# Mutating a nanobody against a Methylobacter DUF2442 protein

The target is a DUF2442 domain-containing protein from Methylobacter, and the sequence used here may be a single domain of it.

Target sequence: MAAVIRVVPREDYSLELWFNTGDHRLFDARPYLNRGVFTRLQDISLFKQAFVALNTVCWPGDLDIAPETLYDRSVPLAD

The binder is a nanobody (VHH) of 124 residues.

Starting binder sequence: QVQLVESGGGLVQAGGSLRLSCAASGRTSSINPMGWFRQAPGKEREFVAAISWRSGSTYYADSVKGRFTISRDNAKNTVYLQMNSLKPEDTAVYYCAAAVLYYGSSRPYAELYWGQGTQVTVSS

Structure prediction before any mutation:
Amino acid sequence: MAAVIRVVPREDYSLELWFNTGDHRLFDARPYLNRGVFTRLQDISLFKQAFVALNTVCWPGDLDIAPETLYDRSVPLAD
Amino acid sequence: QVQLVESGGGLVQAGGSLRLSCAASGRTSSINPMGWFRQAPGKEREFVAAISWRSGSTYYADSVKGRFTISRDNAKNTVYLQMNSLKPEDTAVYYCAAAVLYYGSSRPYAELYWGQGTQVTVSS
């Protein structure tokens, strides 16, 4: 399992992700913003409070996305 | 402000099972996610499993997939790790971990909390 070690949220609701595999990837969170409890992340100030815990991305309000989803649904970034 | 108490460790024969528990107490609002790490002697602490508070989604280290199951009881602020088909290489101190978010005046911050650990020993 690829583990998230660093996250940088962007103003366009994307997450810049670094994985323990050395992968640097961009995850578009917009498709998730209409799903149940994740609708709270439409507030950009909350979205920008993303942090890494237990190998994945979390937000205030007990929100998180599984690391497999973050990896599988992100695209590579050139370093 | 948060205390994590593990229980359920012990000595078990290879192929056996154990169930670990971790109860969170104190200021327990905004705890997410919770999970387990382990550390064998002379090794670095490694991730085992975690569970999401709201969605209930689980994720596992590849070495334990299919053998370990993490679950939770939200009413008790407790997570469980069911460990089946145990192998000698599963021998380690198992630590409960939780991320806790605190709200300050204008800048919330997150802290990672650890339990004291519970020993799991798997004999061949």
């Amino acid at each position: 399992m690829a583990a998230v070690i660093r996250v940088v949220p962007r103003e366009d609701y994307s997450l810049e992700l670094w994985f323990n595999t050395g992968d640097h990837r961009l995850f578009d969170a917009r498709p998730y913003l209409n799903r149940g409890v994740f609708t709270r992340l439409q507030d950009i100030s909350l979205f920008k409070q993303a942090f890494v815990a237990l190998n994945t991305v979390c937000w205030p309000g007990d929100l998180d996305i599984a690391p497999e989803t973050l990896y599988d649904r992100s695209v590579p970034l050139a370093d | 402000q948060v205390q994590l108490v593990e229980s359920g460790g012990g000595l078990v024969q290879a192929g056996g099972s154990l169930r670990l528990s971790c109860a969170a107490s104190g200021r327990t609002s905004s705890i997410n996610p919770m999970g387990w790490f382990r550390q064998a002697p002379g090794k670095e602490r490694e991730f085992v499993a975690a569970i999401s508070w709201r969605s209930g989604s689980t994720y596992y280290a590849d070495s334990v997939k299919g053998r370990f199951t993490i679950s939770r009881d939200n009413a008790k602020n407790t997570v469980y790790l069911q460990m089946n088909s145990l192998k000698p290489e599963d021998t380690a101190v198992y630590y409960c971990a939780a991320a806790v978010l605190y709200y300050g005046s204008s800048r919330p911050y997150a802290e990672l909390y650890w339990g004291q650990g519970t020993q799991v020993t798997v004999s061949s």

The site on the target centers on the strands and loops from Phe51 to Asp64, which include nonpolar Leu54 and Pro60 and acidic Asp62. Met1 and the helical residues Val37, Arg40, Gln49, Pro67 and Glu68 also belong to it. Numbering runs sequentially along each chain and follows no antibody scheme.

All structures and binding outcomes here are computer predictions, not measurements. Each variant is compared with its parent, the best design up to that point.

## Leu112Asp

The predicted outcome of Leu112Asp is a much less stable complex. In the parent, this CDR3 leucine only grazes the target's Leu54. The variant has no reliable pose, so its contacts are unknown. Putting a carboxylate beside a hydrophobic side chain is plausibly costly, because the charge may lose water without gaining a partner.

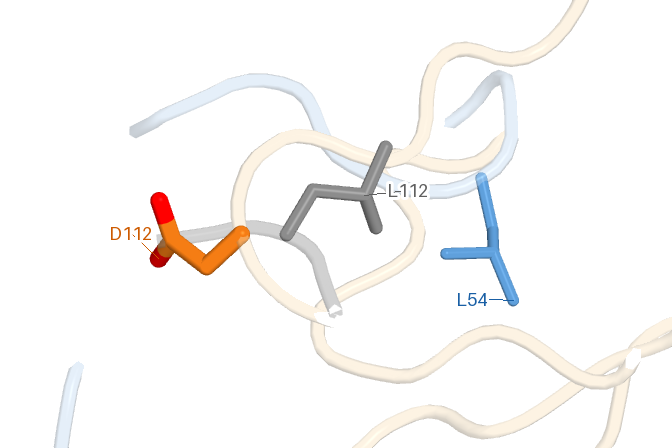
Leu112Asp near target Leu54, overlaid on the parent's pose, with the old side chain gray, the new one orange and target residues blue. These views use one predicted model apiece and draw its polar contacts as dashes; the text goes by what most predictions agree on, which may be fewer bonds.

## Ala110Gly

If we introduce Ala110Gly, we expect far looser binding. Ala110 in CDR3 rests its methyl group against the target's Phe51, and with glycine the binder cannot be placed with confidence. Removing the methyl probably costs that nonpolar contact and may also make the loop more flexible.

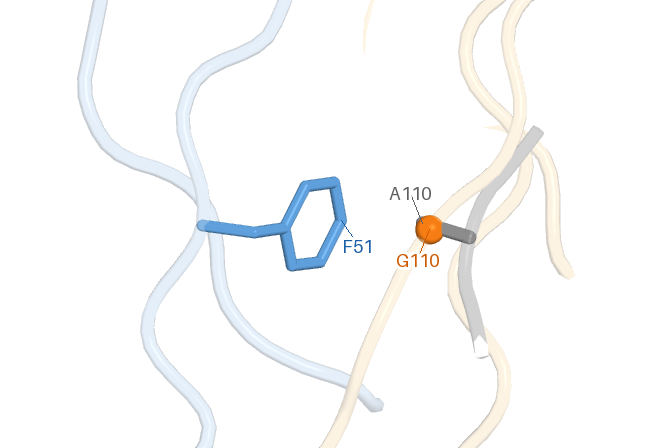
Ala110Gly beside target Phe51, overlaid on the parent's pose.

## Leu101Ser

Were the binder to take on Leu101Ser, the predicted result would be a large loss of binding. Leu101 in CDR3 lies against the rings of the target's Phe51 and Pro60, while the serine variant finds no dependable pose. A short, polar side chain is unlikely to cover this hydrophobic patch as leucine does.

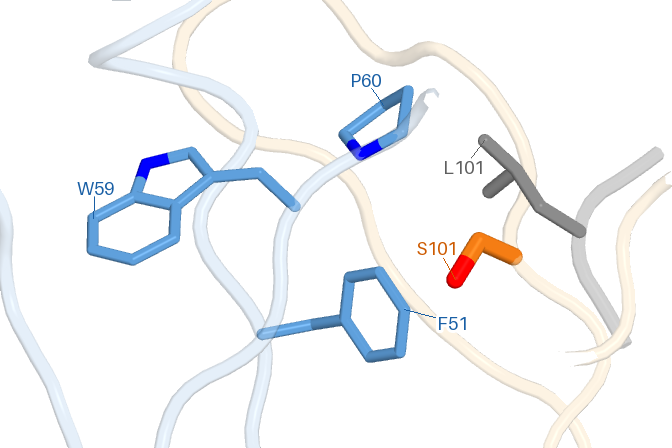
Leu101Ser with target Phe51, Trp59 and Pro60, overlaid on the parent's pose.

## Ala99Ser

For this binder, Ala99Ser is predicted to hinder binding severely. Ala99 in CDR3 makes only glancing contact with the target's Ala53 and Leu54, and the variant's position on the target is uncertain. Such light contact hardly explains so large an effect, though the space may be too tight or too nonpolar for an added hydroxyl.

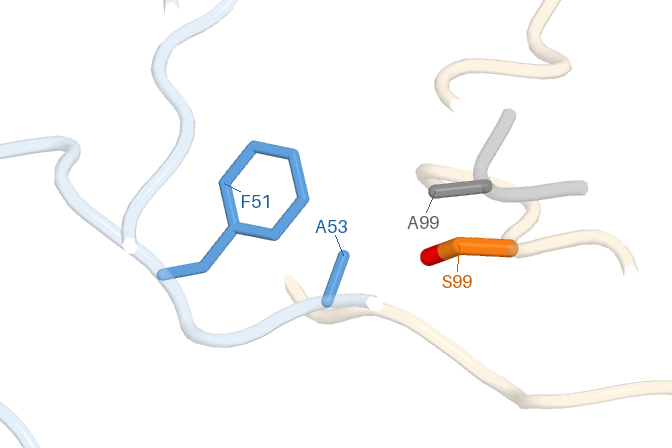
Ala99Ser with target Phe51 and Ala53.

## Ala99Glu

Ala99Glu has the computed outcome of strongly destabilizing the complex. A long, charged side chain replaces the methyl that brushes the target's Ala53 and Leu54, and no trustworthy pose emerges. Neither neighbor can offset the charge, and the extra bulk may be a problem in itself.

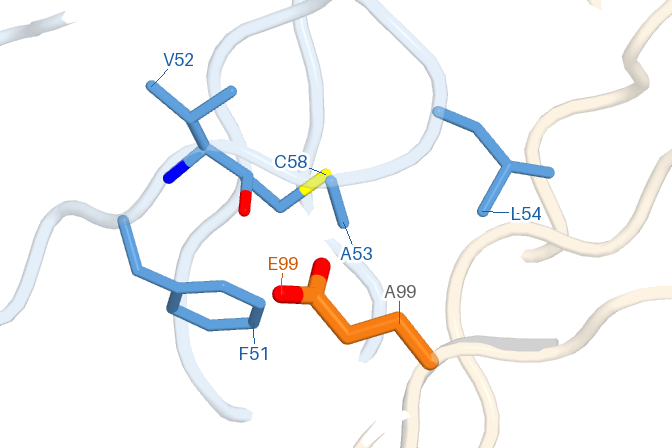
Ala99Glu with target Phe51, Ala53, Leu54 and Cys58, overlaid on the parent's pose.

## Tyr59Val

With Tyr59Val introduced, the model shows much looser binding. Tyr59 in CDR2 sits against the target's Met1, Thr56 and Pro67 and hydrogen-bonds to the backbone of its Leu54. The valine variant has no well-defined binding mode. Valine lacks both the broad ring and the hydroxyl, so it probably cannot replace either the packing or the bond.

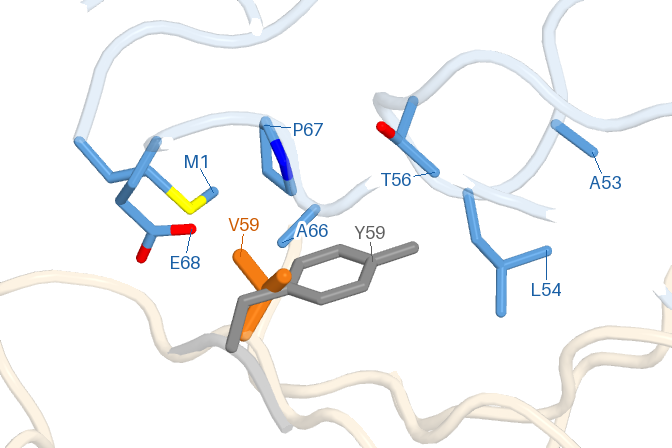
Tyr59Val with target Met1, Leu54, Thr56 and Pro67, overlaid on the parent's pose.

## Asn32Phe

Should the binder take on Asn32Phe, a loss of binding is predicted. Asn32 in CDR1 touches the target's Asp62 and hydrogen-bonds to its Asp64. The variant's pose is unresolved, but a phenyl ring has no donor to offer a carboxylate. This acidic stretch seems to suit a compact amide better than an aromatic group.

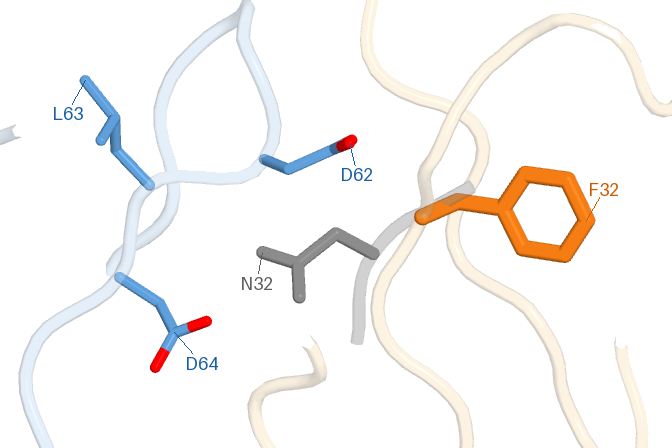
Asn32Phe with target Asp62, Leu63 and Asp64, overlaid on the parent's pose.

## Ala110Ser

In this binder, Ala110Ser is expected to hinder binding greatly. Serine adds a hydroxyl to the methyl that meets the target's Phe51, and the variant cannot be reliably positioned. Taken with the glycine result, this suggests that the spot calls for a small, nonpolar side chain.

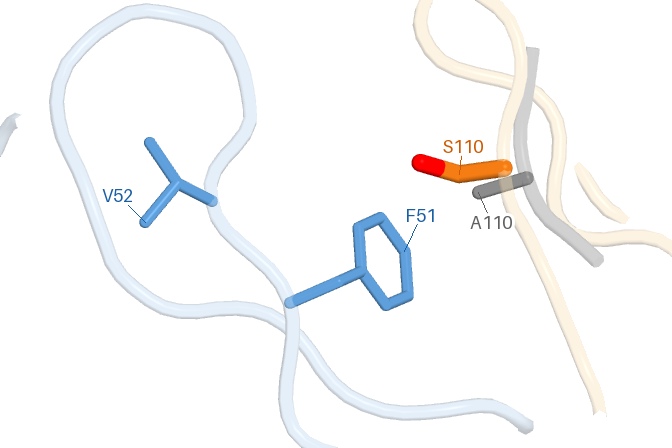
Ala110Ser with target Phe51 and Val52, overlaid on the parent's pose.

## Arg54Thr

The modelled outcome of Arg54Thr is a sharply destabilized complex. The binder's Arg54, in CDR2, lies along the target's Val37 and Asp62 and hydrogen-bonds to the backbone of Gly61, although it also comes near the positive charge of Arg40. Threonine yields no convincing pose. It would remove that repulsion but is probably too short to keep the contacts, which appear to matter more.

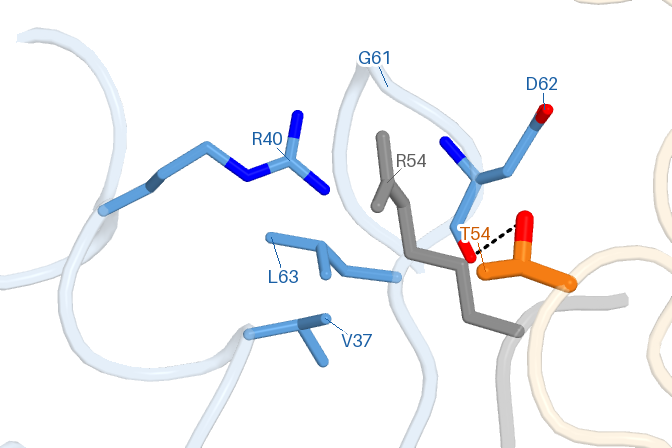
Arg54Thr with target Val37, Arg40, Gly61 and Asp62.

## Ala99Leu

If we introduce Ala99Leu, binding is predicted to become far looser. The faint contact with the target's Ala53 and Leu54 gives way to an uncertain pose, even though leucine is nonpolar. Polar, charged and hydrophobic replacements all fare badly here and all are larger than alanine, so lack of room is the simplest inference.

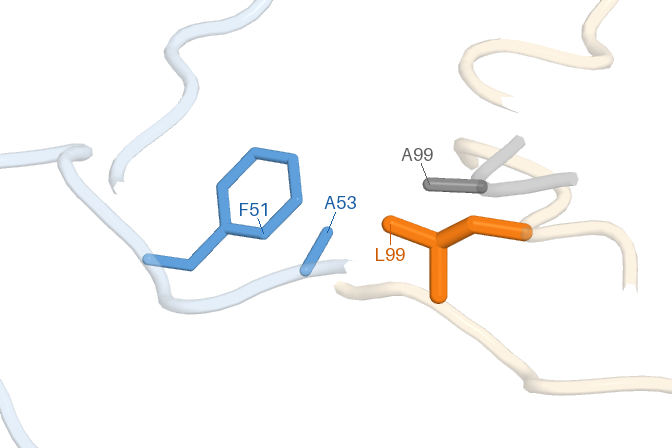
Ala99Leu with target Phe51 and Ala53.

## Leu101Phe

Were the binder to carry Leu101Phe, we would expect a major loss of binding. Phenylalanine keeps a hydrophobic group where leucine meets the target's Phe51 and Pro60, yet the model settles on no clear arrangement. Since serine also does poorly, the patch probably needs leucine's size and branched shape as well as its nonpolar character.

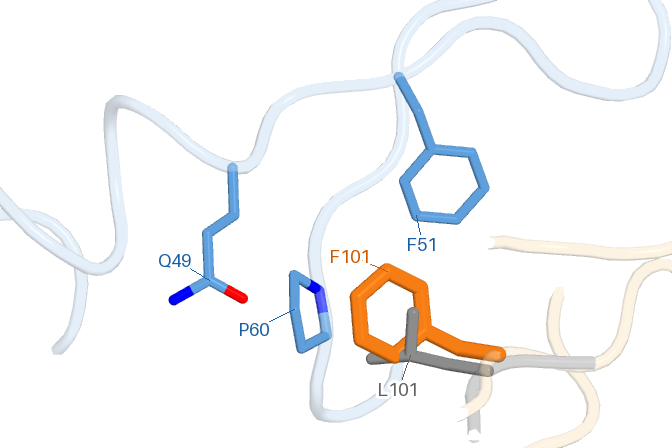
Leu101Phe with target Gln49, Phe51 and Pro60.

## Tyr102Arg

For this binder, Tyr102Arg is predicted to help binding greatly. Neither tyrosine nor arginine at this CDR3 position holds a lasting contact with the target. The gains appear further along the loop, where the binder's Pro108 now meets the target's Phe51 and Pro60, and its Ala110 reaches the target's Ala53. The mutation may act indirectly, letting CDR3 sit more snugly on the hydrophobic patch. This variant becomes the parent.

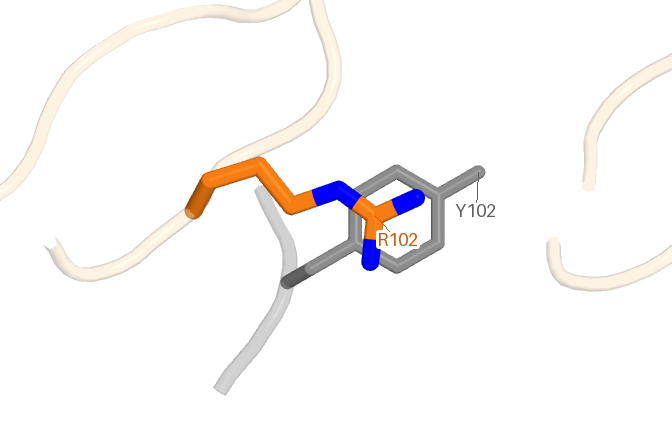
Tyr102Arg with the old binder overlaid on the new pose and no target residue near enough to draw.

## Leu112Asp with Arg102 in place

The predicted outcome of Leu112Asp in the new parent is again a greatly destabilized complex. Leu112 still only skims the target's Leu54, and aspartate again leaves the pose undetermined. Whatever Arg102 contributes does not make up for this mutation, which suggests that the position matters more than its light contact implies.

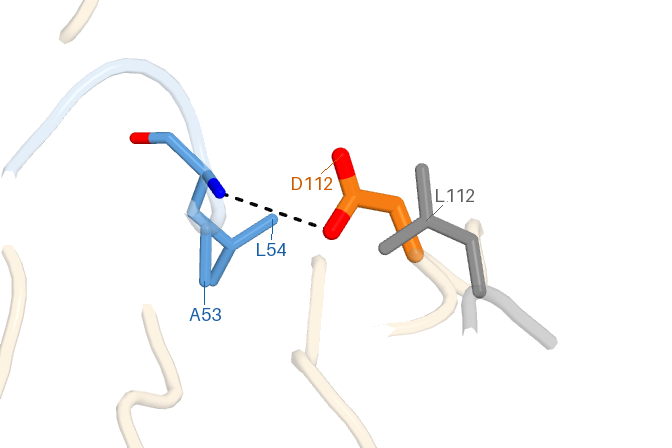
Leu112Asp with target Ala53 and Leu54.

## Leu112Tyr

On introducing Leu112Tyr, we see much looser binding in the model. A large, uncharged ring replaces the leucine at the edge of the target's Leu54, and no credible pose results. Charge therefore cannot be the whole explanation at this position. Leucine may fill a space, against the target or beneath CDR3, that neither aspartate nor tyrosine fits.

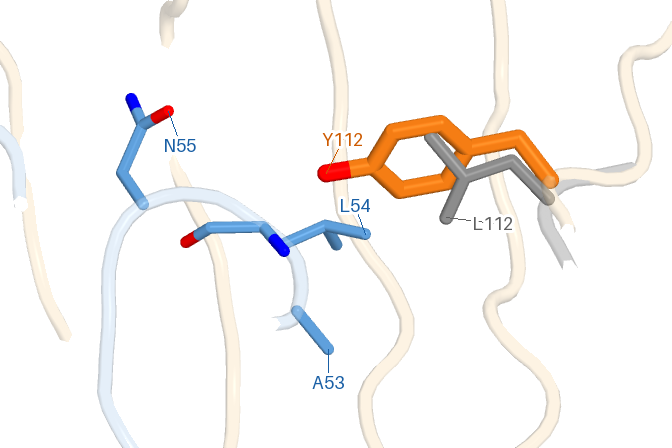
Leu112Tyr with target Ala53, Leu54 and Asn55, overlaid on the parent's pose.

## Gly104Ser

Were the binder to take on Gly104Ser, the predicted result would be an improvement in binding. This CDR3 position has no persistent contact with the target before or after, so contacts do not explain the gain. Serine allows fewer backbone conformations than glycine and may steady the loop. The variant, with both Arg102 and Ser104, becomes the parent.

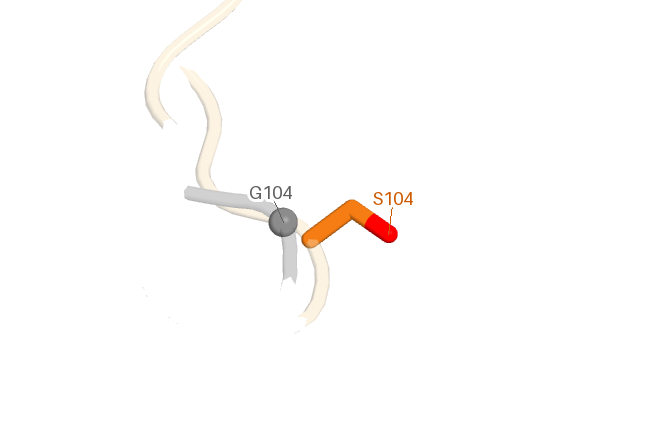
Gly104Ser, with no target residue near enough to draw.

## Tyr59Arg

For this binder, Tyr59Arg is computed to hinder binding heavily. Arginine still lies against the target's Thr56 and Pro67, but it gives up tyrosine's contact with Met1 and its hydrogen bond to the Leu54 backbone. A salt bridge that the parent makes from its framework Lys65 to the target's Glu68 also disappears, while the binder's Pro33 picks up the target's Ala53. As with valine, the likely cost is losing the ring and hydroxyl, which length alone does not replace.

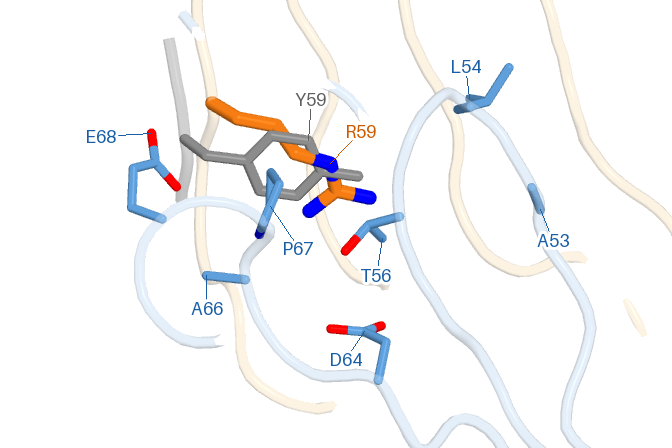
Tyr59Arg with target Leu54, Thr56, Pro67 and Glu68.

## Pro33Met

The expected outcome of Pro33Met is a far less stable complex. In the parent, this CDR1 proline rests on the target's Leu54, and methionine extends the contact to Ala53 and Cys58. Elsewhere, the binder's Asn32 gains the target's Phe51, its Ala50 gains Leu54, and its Arg54 forms a salt bridge with Asp62.

However, Asn32 loses both its contact with the target's Asp62 and its hydrogen bond to Asp64, and Arg54 leaves the target's Val37. Proline's rigid ring may hold CDR1 so that Asn32 faces the aspartates, an arrangement the new contacts apparently cannot make up for.

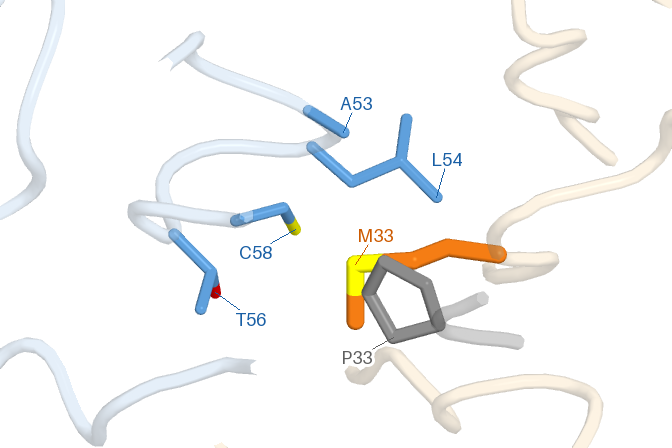
Pro33Met with target Ala53, Leu54, Thr56 and Cys58.

## Asn32Tyr

If we introduce Asn32Tyr, the prediction is much looser binding. Tyrosine spreads over the target's Pro60, Gly61 and Asp62 and hydrogen-bonds to the Gly61 backbone, but asparagine's bond to Asp64 is gone. The binder's Arg54 loses its own bond to Gly61 and its contact with Val37, and is no longer close to Arg40. Both aromatic replacements at position 32 probably suffer from giving up the Asp64 bond, and tyrosine also seems to displace Arg54.

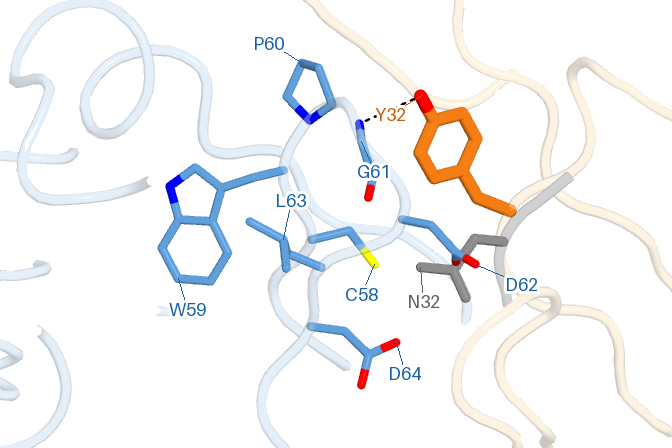
Asn32Tyr with target Pro60, Gly61, Asp62 and Asp64.

## The final design

The best design carries Tyr102Arg and Gly104Ser. It is predicted to bind far better than the starting nanobody, and its interface is modelled with confidence.

Final binder sequence: QVQLVESGGGLVQAGGSLRLSCAASGRTSSINPMGWFRQAPGKEREFVAAISWRSGSTYYADSVKGRFTISRDNAKNTVYLQMNSLKPEDTAVYYCAAAVLRYSSSRPYAELYWGQGTQVTVSS

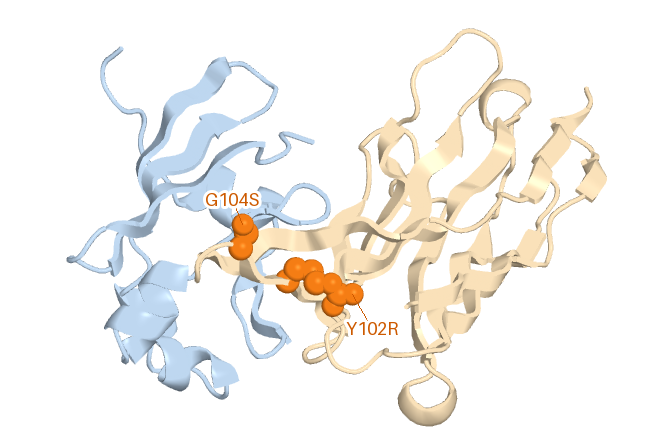
The whole final complex, with the target pale blue, the binder pale orange and the side chains that differ from the start as orange spheres.

## What this target wants from a binder

The predictions favor closely fitted nonpolar side chains over the target's Phe51, Ala53, Leu54 and Pro60. The binder supplies these through Leu101, Pro108 and Ala110 in CDR3 and Pro33 in CDR1. Its Ala99 and Leu112 make little contact but tolerate none of the replacements tried, so they are best kept as a small residue and a medium aliphatic one.

Around the target's Gly61, Asp62 and Asp64, the predictions favor well-placed hydrogen-bond donors: a compact amide at binder position 32 and a long arginine at 54. The binder's Ser52, which was not varied, also bonds to Asp64. Binder position 59 favors tyrosine, which lies against the target's Met1, Thr56 and Pro67 and bonds to the Leu54 backbone. The untested framework contacts run from the binder's Phe47 to the target's Met1 and Asn55, from its Asp62 to Met1, and from its Lys65 to Glu68.

The predictions argue against adding polarity or bulk at the hydrophobic patch, placing aromatic rings at binder position 32, and trading existing hydrogen bonds for wider contact. They favor keeping the contacting residues and adjusting CDR3 positions that have no steady contact with the target, as with arginine at 102 and serine at 104.